# A nanobody against the molybdopterin synthase sulfur carrier subunit

The target is the molybdopterin synthase sulfur carrier subunit: MPEVTVRYWAAAKAAAGVAEEPFDAATLADALAAVRARHPGELTRVLRRCSFLIDGDPVGTRGHETVPLADGGTVEVLPPFAGG

The starting nanobody, numbered sequentially and not by an antibody scheme, is: EVQLVESGGGLVQAGGSLRLSCAASGFIYDVLRNGWYRQAPGKQRVVVASIFSDGDTAYANSVKGRFTISRDNAKNTVYLQMNSLKPEDTAVYYCARYFQPDGILTASWGQGTQVTVSS

Structure prediction before any mutation:
């Protein structure tokens, strides 16, 4: 099982209460499910609006279950620009 | 189209310093995040330093205290100051710029600049 670091920015960082934390997950979908399980409140809501980077690559419109994670990799959680 | 040009790489002795620059040109979107990445031969590209739109930064543990990311919005340029360089910092360094022109996160990447740190 790959161990990845999930790194949070802006509203996601505030909702998580930490800048980053490790998870064991083989795909992005599994990582995000684990994030939601550990953070069932505000972060789970914020995640719905977030974009994600996998070792620097935007996920785009790919299904999260199709996105593999590498051991030692980083998933970054990027909320959109705040409006106005 | 955004175009990114890295500069400032080269050969340096261990303990030395380099400053990398990443200048953006072409059509400039509002930037959500900038990053510096590096890739050593035969290894996976990894994030070294990041700066988010609100000014917050993050660094790989291997470079904390030695590297500093900064940006100059007036020049559309992002910098990586690398101090106390070690042979293990040898890699091709890439800058990346992230923006959301249609709500979908998009990246532009530079072509990379070689950094070689000799003993």
């Amino acid at each position: 099982m790959p161990e990845v670091t999930v790194r949070y920015w802006a509203a996601a960082k505030a909702a998580a209460g930490v800048a980053e934390e490790p998870f064991d997950a083989a795909t992005l979908a599994d990582a995000l499910a684990a994030v939601r399980a550990r953070h069932p409140g505000e972060l789970t809501r914020v995640l719905r609006r977030c974009s994600f980077l996998i070792d620097g690559d935007p996920v785009g419109t790919r299904g999260h279950e199709t996105v593999p994670l590498a051991d030692g990799g980083t998933v970054e959680v990027l909320p959109p620009f705040a409006g106005g | 189209e955004v175009q990114l040009v890295e500069s400032g790489g080269g050969l340096v002795q261990a303990g030395g310093s380099l400053r990398l620059s990443c200048a953006a040109s072409g059509f400039i979107y509002d930037v959500l995040r900038n990053g510096w990445y590096r890739q050593a031969p035969g290894k996976q590209r990894v994030v070294v330093a990041s700066i988010f739109s609100d000014g917050d930064t993050a660094y790989a543990n291997s470079v904390k205290g030695r590297f500093t990311i900064s940006r100059d919005n007036a020049k559309n340029t992002v910098y990586l100051q690398m101090n106390s360089l070690k042979p293990e910092d040898t890699a091709v360094y890439y800058c990346a710029r992230y923006f959301q022109p249609d709500g979908i996160l998009t990246a532009s990447w530079g072509q990379g600049t070689q950094v070689t740190v000799s003993s």

Every structure and outcome here is a computed prediction, and none rests on measurement.

Step 1. The complex formed by the target and the binder bearing D56E, A58V and T106A is predicted to be about as tight as with the starting design, our first baseline. In the binder's CDR2, Asp56 lies against target Trp9 and forms a salt bridge with target Lys13, while the longer Glu56 holds neither. Val58 keeps the contact Ala58 makes with target Trp9 but not with Arg7, and CDR3 position 106 only grazes target Pro58 either way. New hydrogen bonds from framework Tyr37 and Arg45, to target Glu76 and the backbone of target Asp55, may offset these and other losses. The baseline stays.

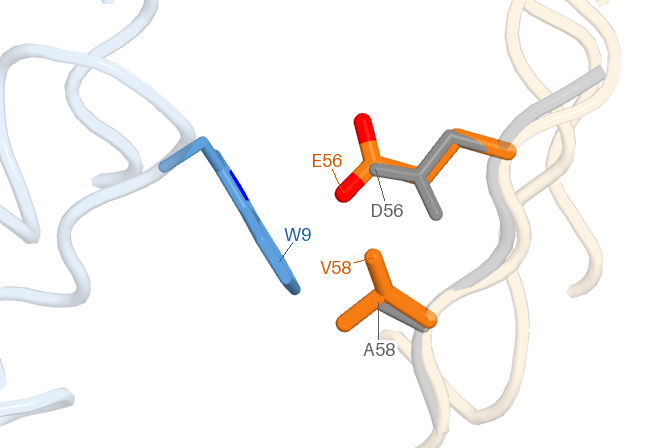
A58V and D56E beside target Trp9, with the old binder laid onto the new pose, old side chains in gray, new ones in orange and target residues in blue. Only one of the repeated predictions is pictured each time, with dashes for its possible hydrogen bonds; only those that persist from model to model count as bonds in the text.

Step 2. Were the binder to take on V31L, F52R and Y98A, the predicted result would be a large loss of binding. The variant cannot be placed reliably, so only the old contacts guide us. Binder Val31 merely brushes target Phe81, but Phe52 in CDR2 covers target Trp9, Ala10 and Leu78. Tyr98 in CDR3 rests on target Leu53, Gly56 and Pro58 and hydrogen-bonds to that glycine's backbone. Trading these two rings for a charge and a methyl group probably removes much nonpolar packing. None of the changes is kept.

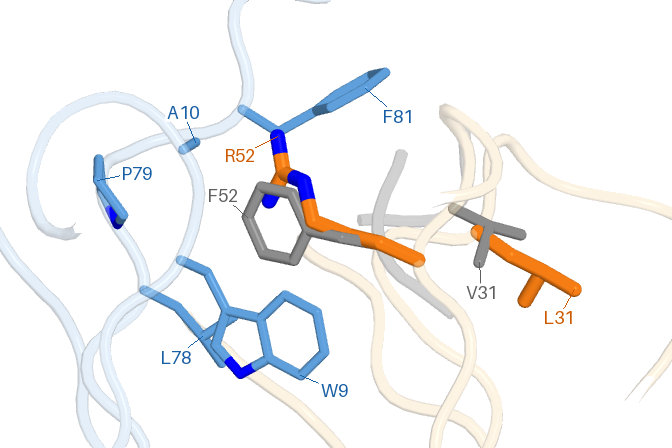
F52R and V31L with target Trp9, Ala10, Leu78 and Phe81.

Step 3. The V31M and S53L variant may well bind the target as tightly as the baseline, by prediction. Leu53 in CDR2 leans on target Phe81 just as serine does, and Met31 in CDR1 gives up valine's faint touch on that ring. Elsewhere, binder Val47 gains target Thr74 while binder Leu105 loses target Leu78. The added hydrophobic bulk seems to buy nothing, and the baseline stands.

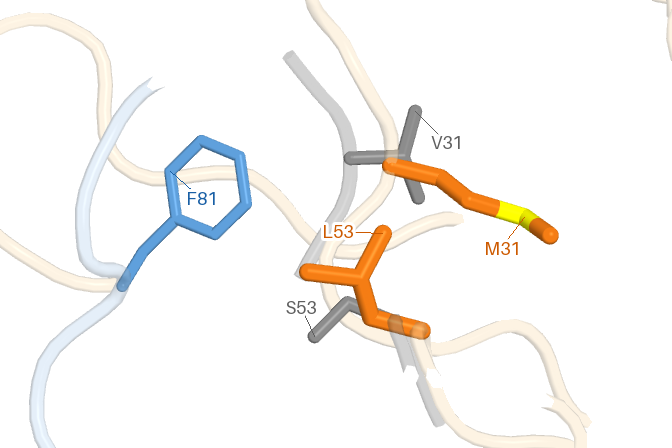
S53L and V31M near target Phe81.

Step 4. After D56F, A58Q and Q100I, the computed affinity for the target is far lower. No dependable arrangement of the complex emerges. In the baseline, binder Asp56 pairs with target Lys13, Ala58 sits against target Arg7 and Trp9, and Gln100 in CDR3 hydrogen-bonds to target Ser51. Phenylalanine and isoleucine side chains cannot make those polar links, and glutamine needs more room than alanine. Any of the three could contribute, and all are dropped.

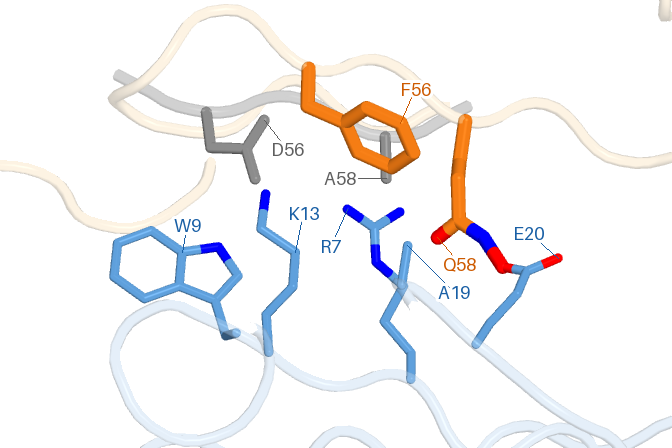
A58Q and D56F with target Arg7, Trp9, Lys13 and Glu20.

Step 5. When N34Q and T106L are applied, binding to the target is expected to strengthen. The contacts do not show why. Position 34 in CDR1 has no lasting contact with the target as either amide, and Leu106 skims target Pro58 as lightly as threonine does. Neither change can be credited separately, and both enter the new baseline.

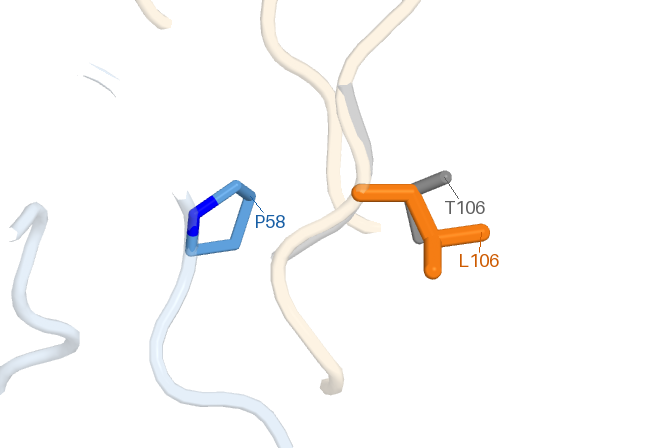
T106L next to target Pro58.

Step 6. The Q100L and L105I variant's predicted affinity for the target falls sharply. Binder Leu100 reaches target Pro80 but cannot keep glutamine's hydrogen bond to target Ser51. Further along CDR3, Leu105 spans target Ser51, Leu53, Pro58 and Leu78, and the differently branched isoleucine misses Leu78. That contact also disappears in step 3 at no evident cost, which makes the missing hydrogen bond the likelier cause, though it is not isolated. The baseline remains that of step 5.

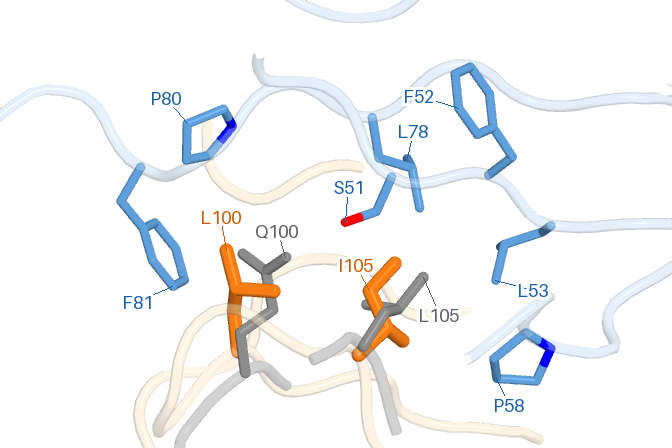
L105I and Q100L among target Ser51, Leu53, Pro58, Leu78 and Pro80.

Step 7. The complex with the binder bearing S50L, D56V and Q100L is predicted to be much looser than with the baseline. Its geometry is too uncertain to read. Before the changes, binder Ser50 and Asp56 both touch target Trp9, and Asp56 and Gln100 make polar links to target Lys13 and Ser51. Three aliphatic replacements could leave those polar partners unsatisfied and crowd the tryptophan. The changes are set aside.

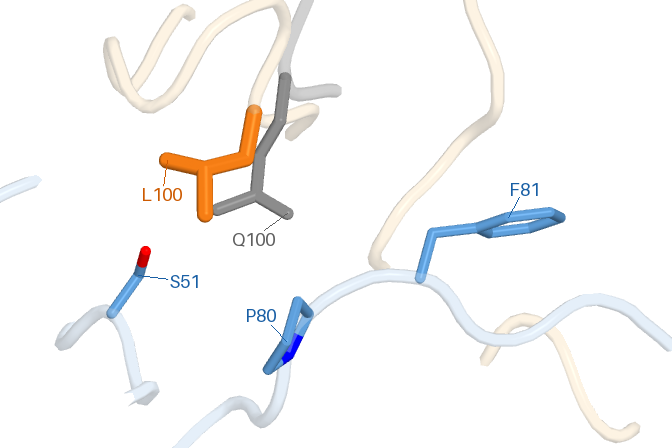
Q100L with target Ser51, Pro80 and Phe81, the variant laid onto the earlier design's pose.

Step 8. Were the binder to take on L32F, S50D and F52L, the modelled result would be a steep loss of binding. Phe32 in CDR1 keeps leucine's contacts with target Leu78 and Phe81. Binder Asp50 still meets target Trp9, but brings a negative charge close to target Glu76. Binder Leu52 also holds Trp9 while losing target Ala10 and Leu78, which the phenylalanine ring reaches. Charge repulsion and thinner packing are both plausible causes, and the framework hydrogen bonds of step 1 reappear without making up for the loss. The baseline is unchanged.

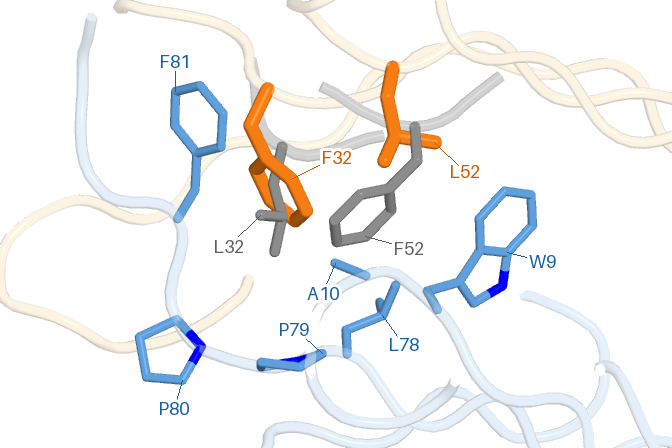
L32F and F52L with target Trp9, Ala10, Leu78 and Phe81.

Step 9. Taken alone, the Q100Y variant is predicted to bind the target about as tightly as the baseline. Tyrosine preserves the hydrogen bond to target Ser51, although binder Leu105 comes away from target Leu53, Pro58 and Leu78. Set this beside step 6: position 100 appears to accept a bulky side chain provided it can still hydrogen-bond. With no gain, the change is not adopted here.

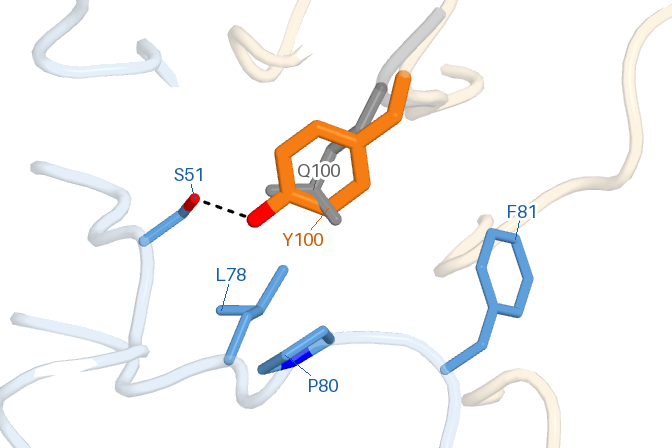
Q100Y beside target Ser51, Leu78, Pro80 and Phe81.

Step 10. After L32T and L105G, the predicted affinity is much lower. Binder Leu32 lies on target Leu78 and Phe81, whereas the shorter threonine scarcely reaches Phe81. Gly105 has no side chain to replace leucine's broad contact, and only brushes target Pro58. Binder Tyr98 also loses its hydrogen bond to target Gly56, perhaps because glycine loosens the loop. Stripping both leucines from the same nonpolar patch probably outweighs the contacts gained elsewhere, and neither change is kept.

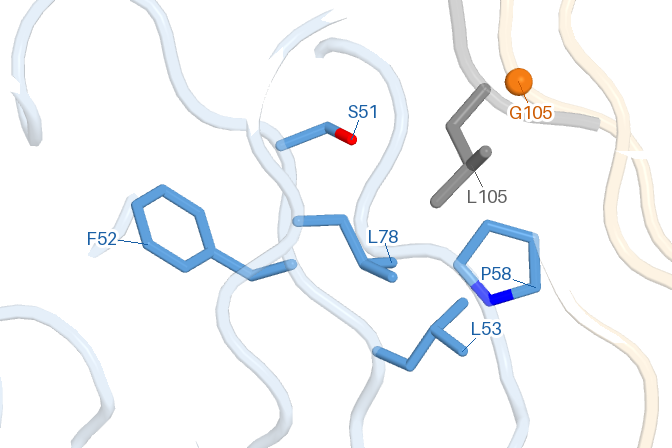
L105G with target Ser51, Leu53, Pro58 and Leu78.

Step 11. When A58M is applied, binding is expected to weaken. Methionine touches target Arg7 and Trp9, as alanine does, so its length wins no new partner. Binder Leu105 loses target Leu78, but steps 3 and 9 tolerate that, leaving the contacts without a clear explanation. A long, flexible side chain may simply fit this spot less well than a compact one. The baseline keeps Ala58.

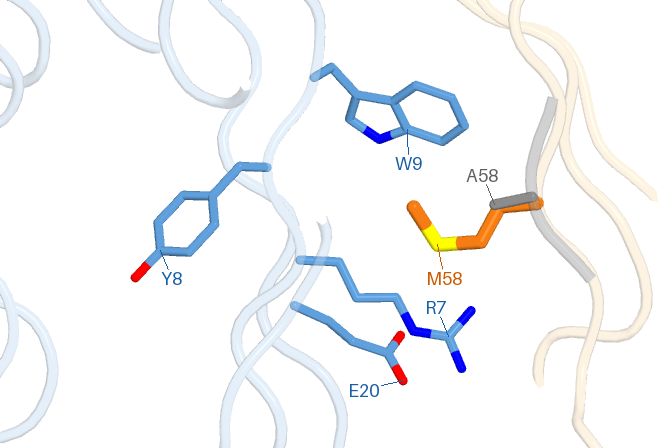
A58M with target Arg7, Tyr8, Trp9 and Glu20.

Step 12. The Y98K and I104Y variant's computed affinity drops greatly. The complex has no trustworthy structure. In the baseline, binder Ile104 only skirts target Gly60 and Thr61, while Tyr98 sits on target Leu53, Gly56 and Pro58. A flexible, charged lysine is a poor substitute for a flat ring on this uncharged surface. That reading agrees with step 2, though the bulk of Tyr104 could also matter. Both changes are discarded.

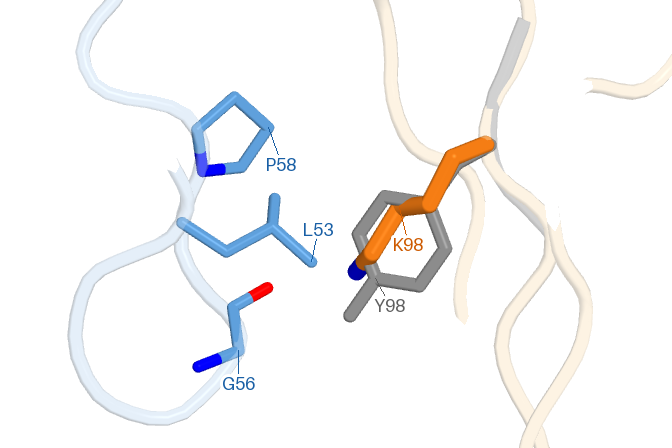
Y98K with target Leu53, Gly56 and Pro58, the variant laid onto the earlier design's pose.

Step 13. The complex with the binder bearing L32D, D56S and Y98R is modelled as far looser than with the baseline. The new contacts cannot be assigned with confidence. In the old arrangement, binder Asp32 would put a charge against target Leu78 and Phe81, Ser56 would forfeit the salt bridge to target Lys13, and Arg98 would replace the ring lying on target Leu53. Burying unpaired charges is costly because they must shed water, which may account for the result. The baseline holds.

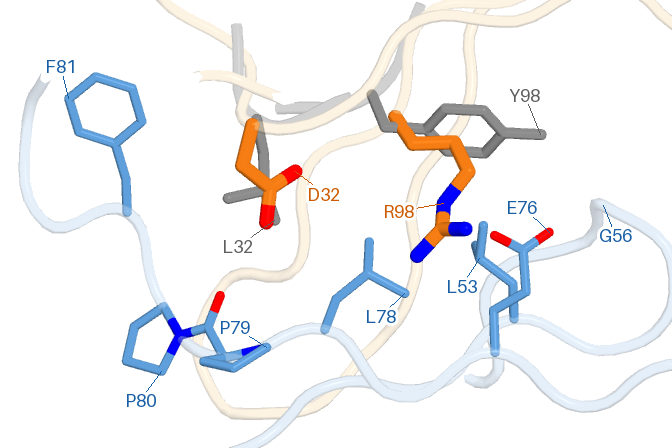
Y98R and L32D with target Leu53, Gly56, Leu78 and Phe81, the variant laid onto the earlier design's pose.

Step 14. Were the binder to take on D30W, Q100Y and L106T, the predicted result would be an improvement in binding. Trp30 in CDR1 meets target Phe81 as aspartate does, but offers it a broad aromatic surface in place of a charge. Binder Tyr100 keeps the hydrogen bond to target Ser51 and also rests on target Pro80. Position 106 returns to threonine and stays marginal. Binder Ile104 settles on target Gly60, while binder Ser53 and Leu105 shed some packing. Since Q100Y alone is neutral in step 9, Trp30 is a tempting explanation, but the changes may act together. All three pass into the baseline.

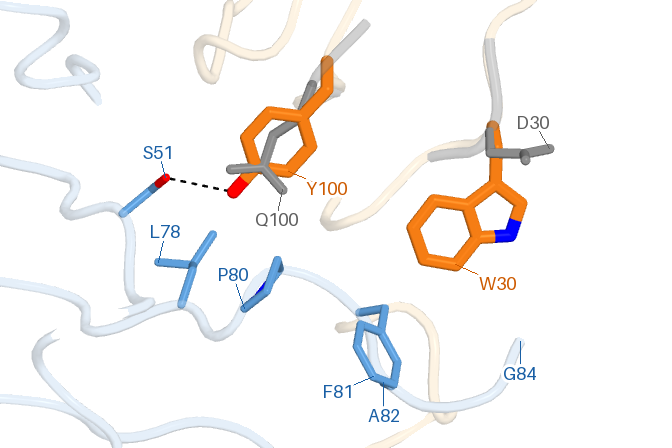
Q100Y and D30W with target Ser51, Pro80, Phe81 and Ala82.

Step 15. Taken alone, the R33L variant is predicted to bind the target more tightly than the baseline. Arg33 in CDR1 lies along target Leu53 and Leu78 and forms a salt bridge with target Glu76. Leucine gives up that bridge and Leu53, and instead spans target Trp9 and Leu78. Binder Tyr37 gains contact with target Asp55 and the backbone of binder Tyr59 hydrogen-bonds to target Arg7, while binder Leu32 leaves target Phe81. This single change suggests that, in largely nonpolar surroundings, a well-fitting hydrophobic side chain can be worth more than an ion pair. Leu33 joins the baseline.

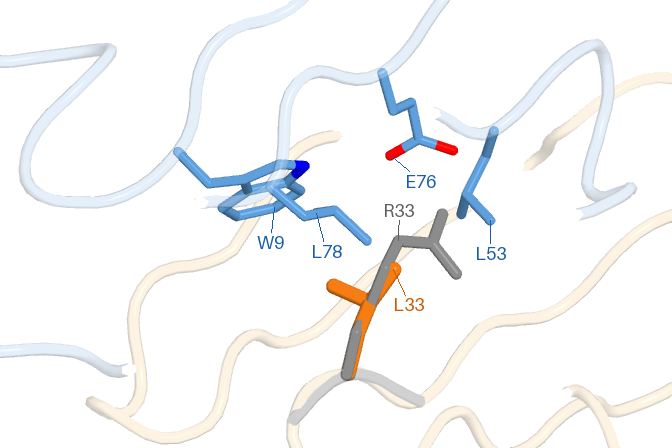
R33L among target Trp9, Leu53, Glu76 and Leu78.

Step 16. After F52L, D56Y and I104T, the modelled affinity is far lower. Binder Phe52 now covers target Trp9, Ala10, Leu78 and Ala82, and leucine retains only Trp9. Binder Tyr56 lies against target Trp9 and Lys13, replacing the salt bridge with a hydrogen bond, and Thr104 lets go of target Gly60. The shrunken footprint at position 52 echoes step 8 and is a likely contributor, although neither step tests it alone. The baseline remains that of step 15.

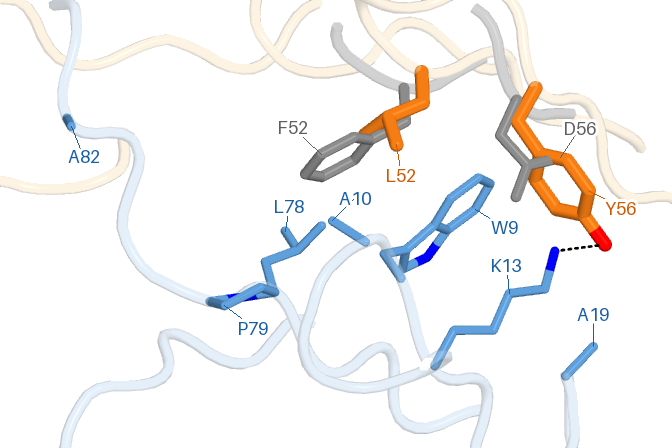
F52L and D56Y with target Trp9, Ala10, Lys13, Leu78 and Ala82.

Step 17. When S50E, D56Y and T106H are applied, binding is expected to weaken greatly. Binder Glu50 keeps serine's contact with target Trp9 and gains a salt bridge to target Arg7, but it also sits near the like charge of target Glu76. Binder Tyr56 touches target Trp9 and Lys13 without aspartate's ion pair, and His106 stays at the fringe by target Pro58. Binder Leu33 also loses target Leu78. As in step 8, an acid at position 50 may cost more than it earns. These changes are not kept.

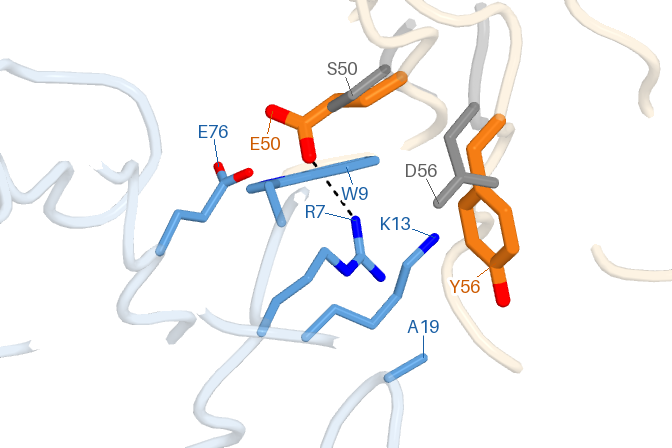
S50E and D56Y with target Arg7, Trp9, Lys13 and Glu76.

The best design overall is the baseline from step 15. It carries D30W, R33L, N34Q and Q100Y, has a confidently modelled interface, and is predicted to bind far better than the start.

Its sequence is: EVQLVESGGGLVQAGGSLRLSCAASGFIYWVLLQGWYRQAPGKQRVVVASIFSDGDTAYANSVKGRFTISRDNAKNTVYLQMNSLKPEDTAVYYCARYFYPDGILTASWGQGTQVTVSS

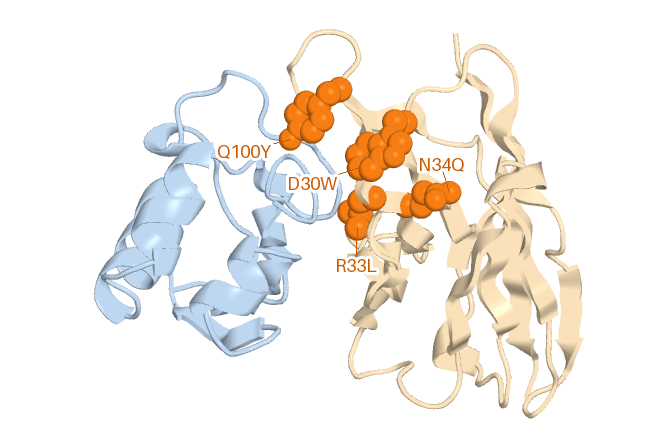
The whole final complex, with the target in pale blue, the binder in pale orange and the side chains that differ from the start as orange spheres.

The predictions favor a binder that covers the target's nonpolar Trp9, Leu78 and Phe81 with aromatic and aliphatic side chains: tryptophan at 30, leucines at 32 and 33, and phenylalanine at 52. In CDR3 they favor Tyr98, which combines packing with a hydrogen bond to the backbone of target Gly56, a side chain at 100 that can hydrogen-bond to target Ser51, and leucine at 105. Around target Trp9, binder positions 50 and 58 seem best kept small. Binder Asp56 and Arg45 complement target Lys13 and Asp57, although the Lys13 pairing is lost in one variant without a net penalty. Binder Gln34 is retained with no visible role in contact.

The predictions disfavor acids at binder position 50 near target Glu76, charged or much smaller residues at 32, 52 and 98, leucine at 52, aliphatic residues at 100, glycine at 105 and methionine at 58. Most of these cautions come from grouped changes, so the firmest preferences are those tested singly: leucine over arginine at 33, and alanine over methionine at 58.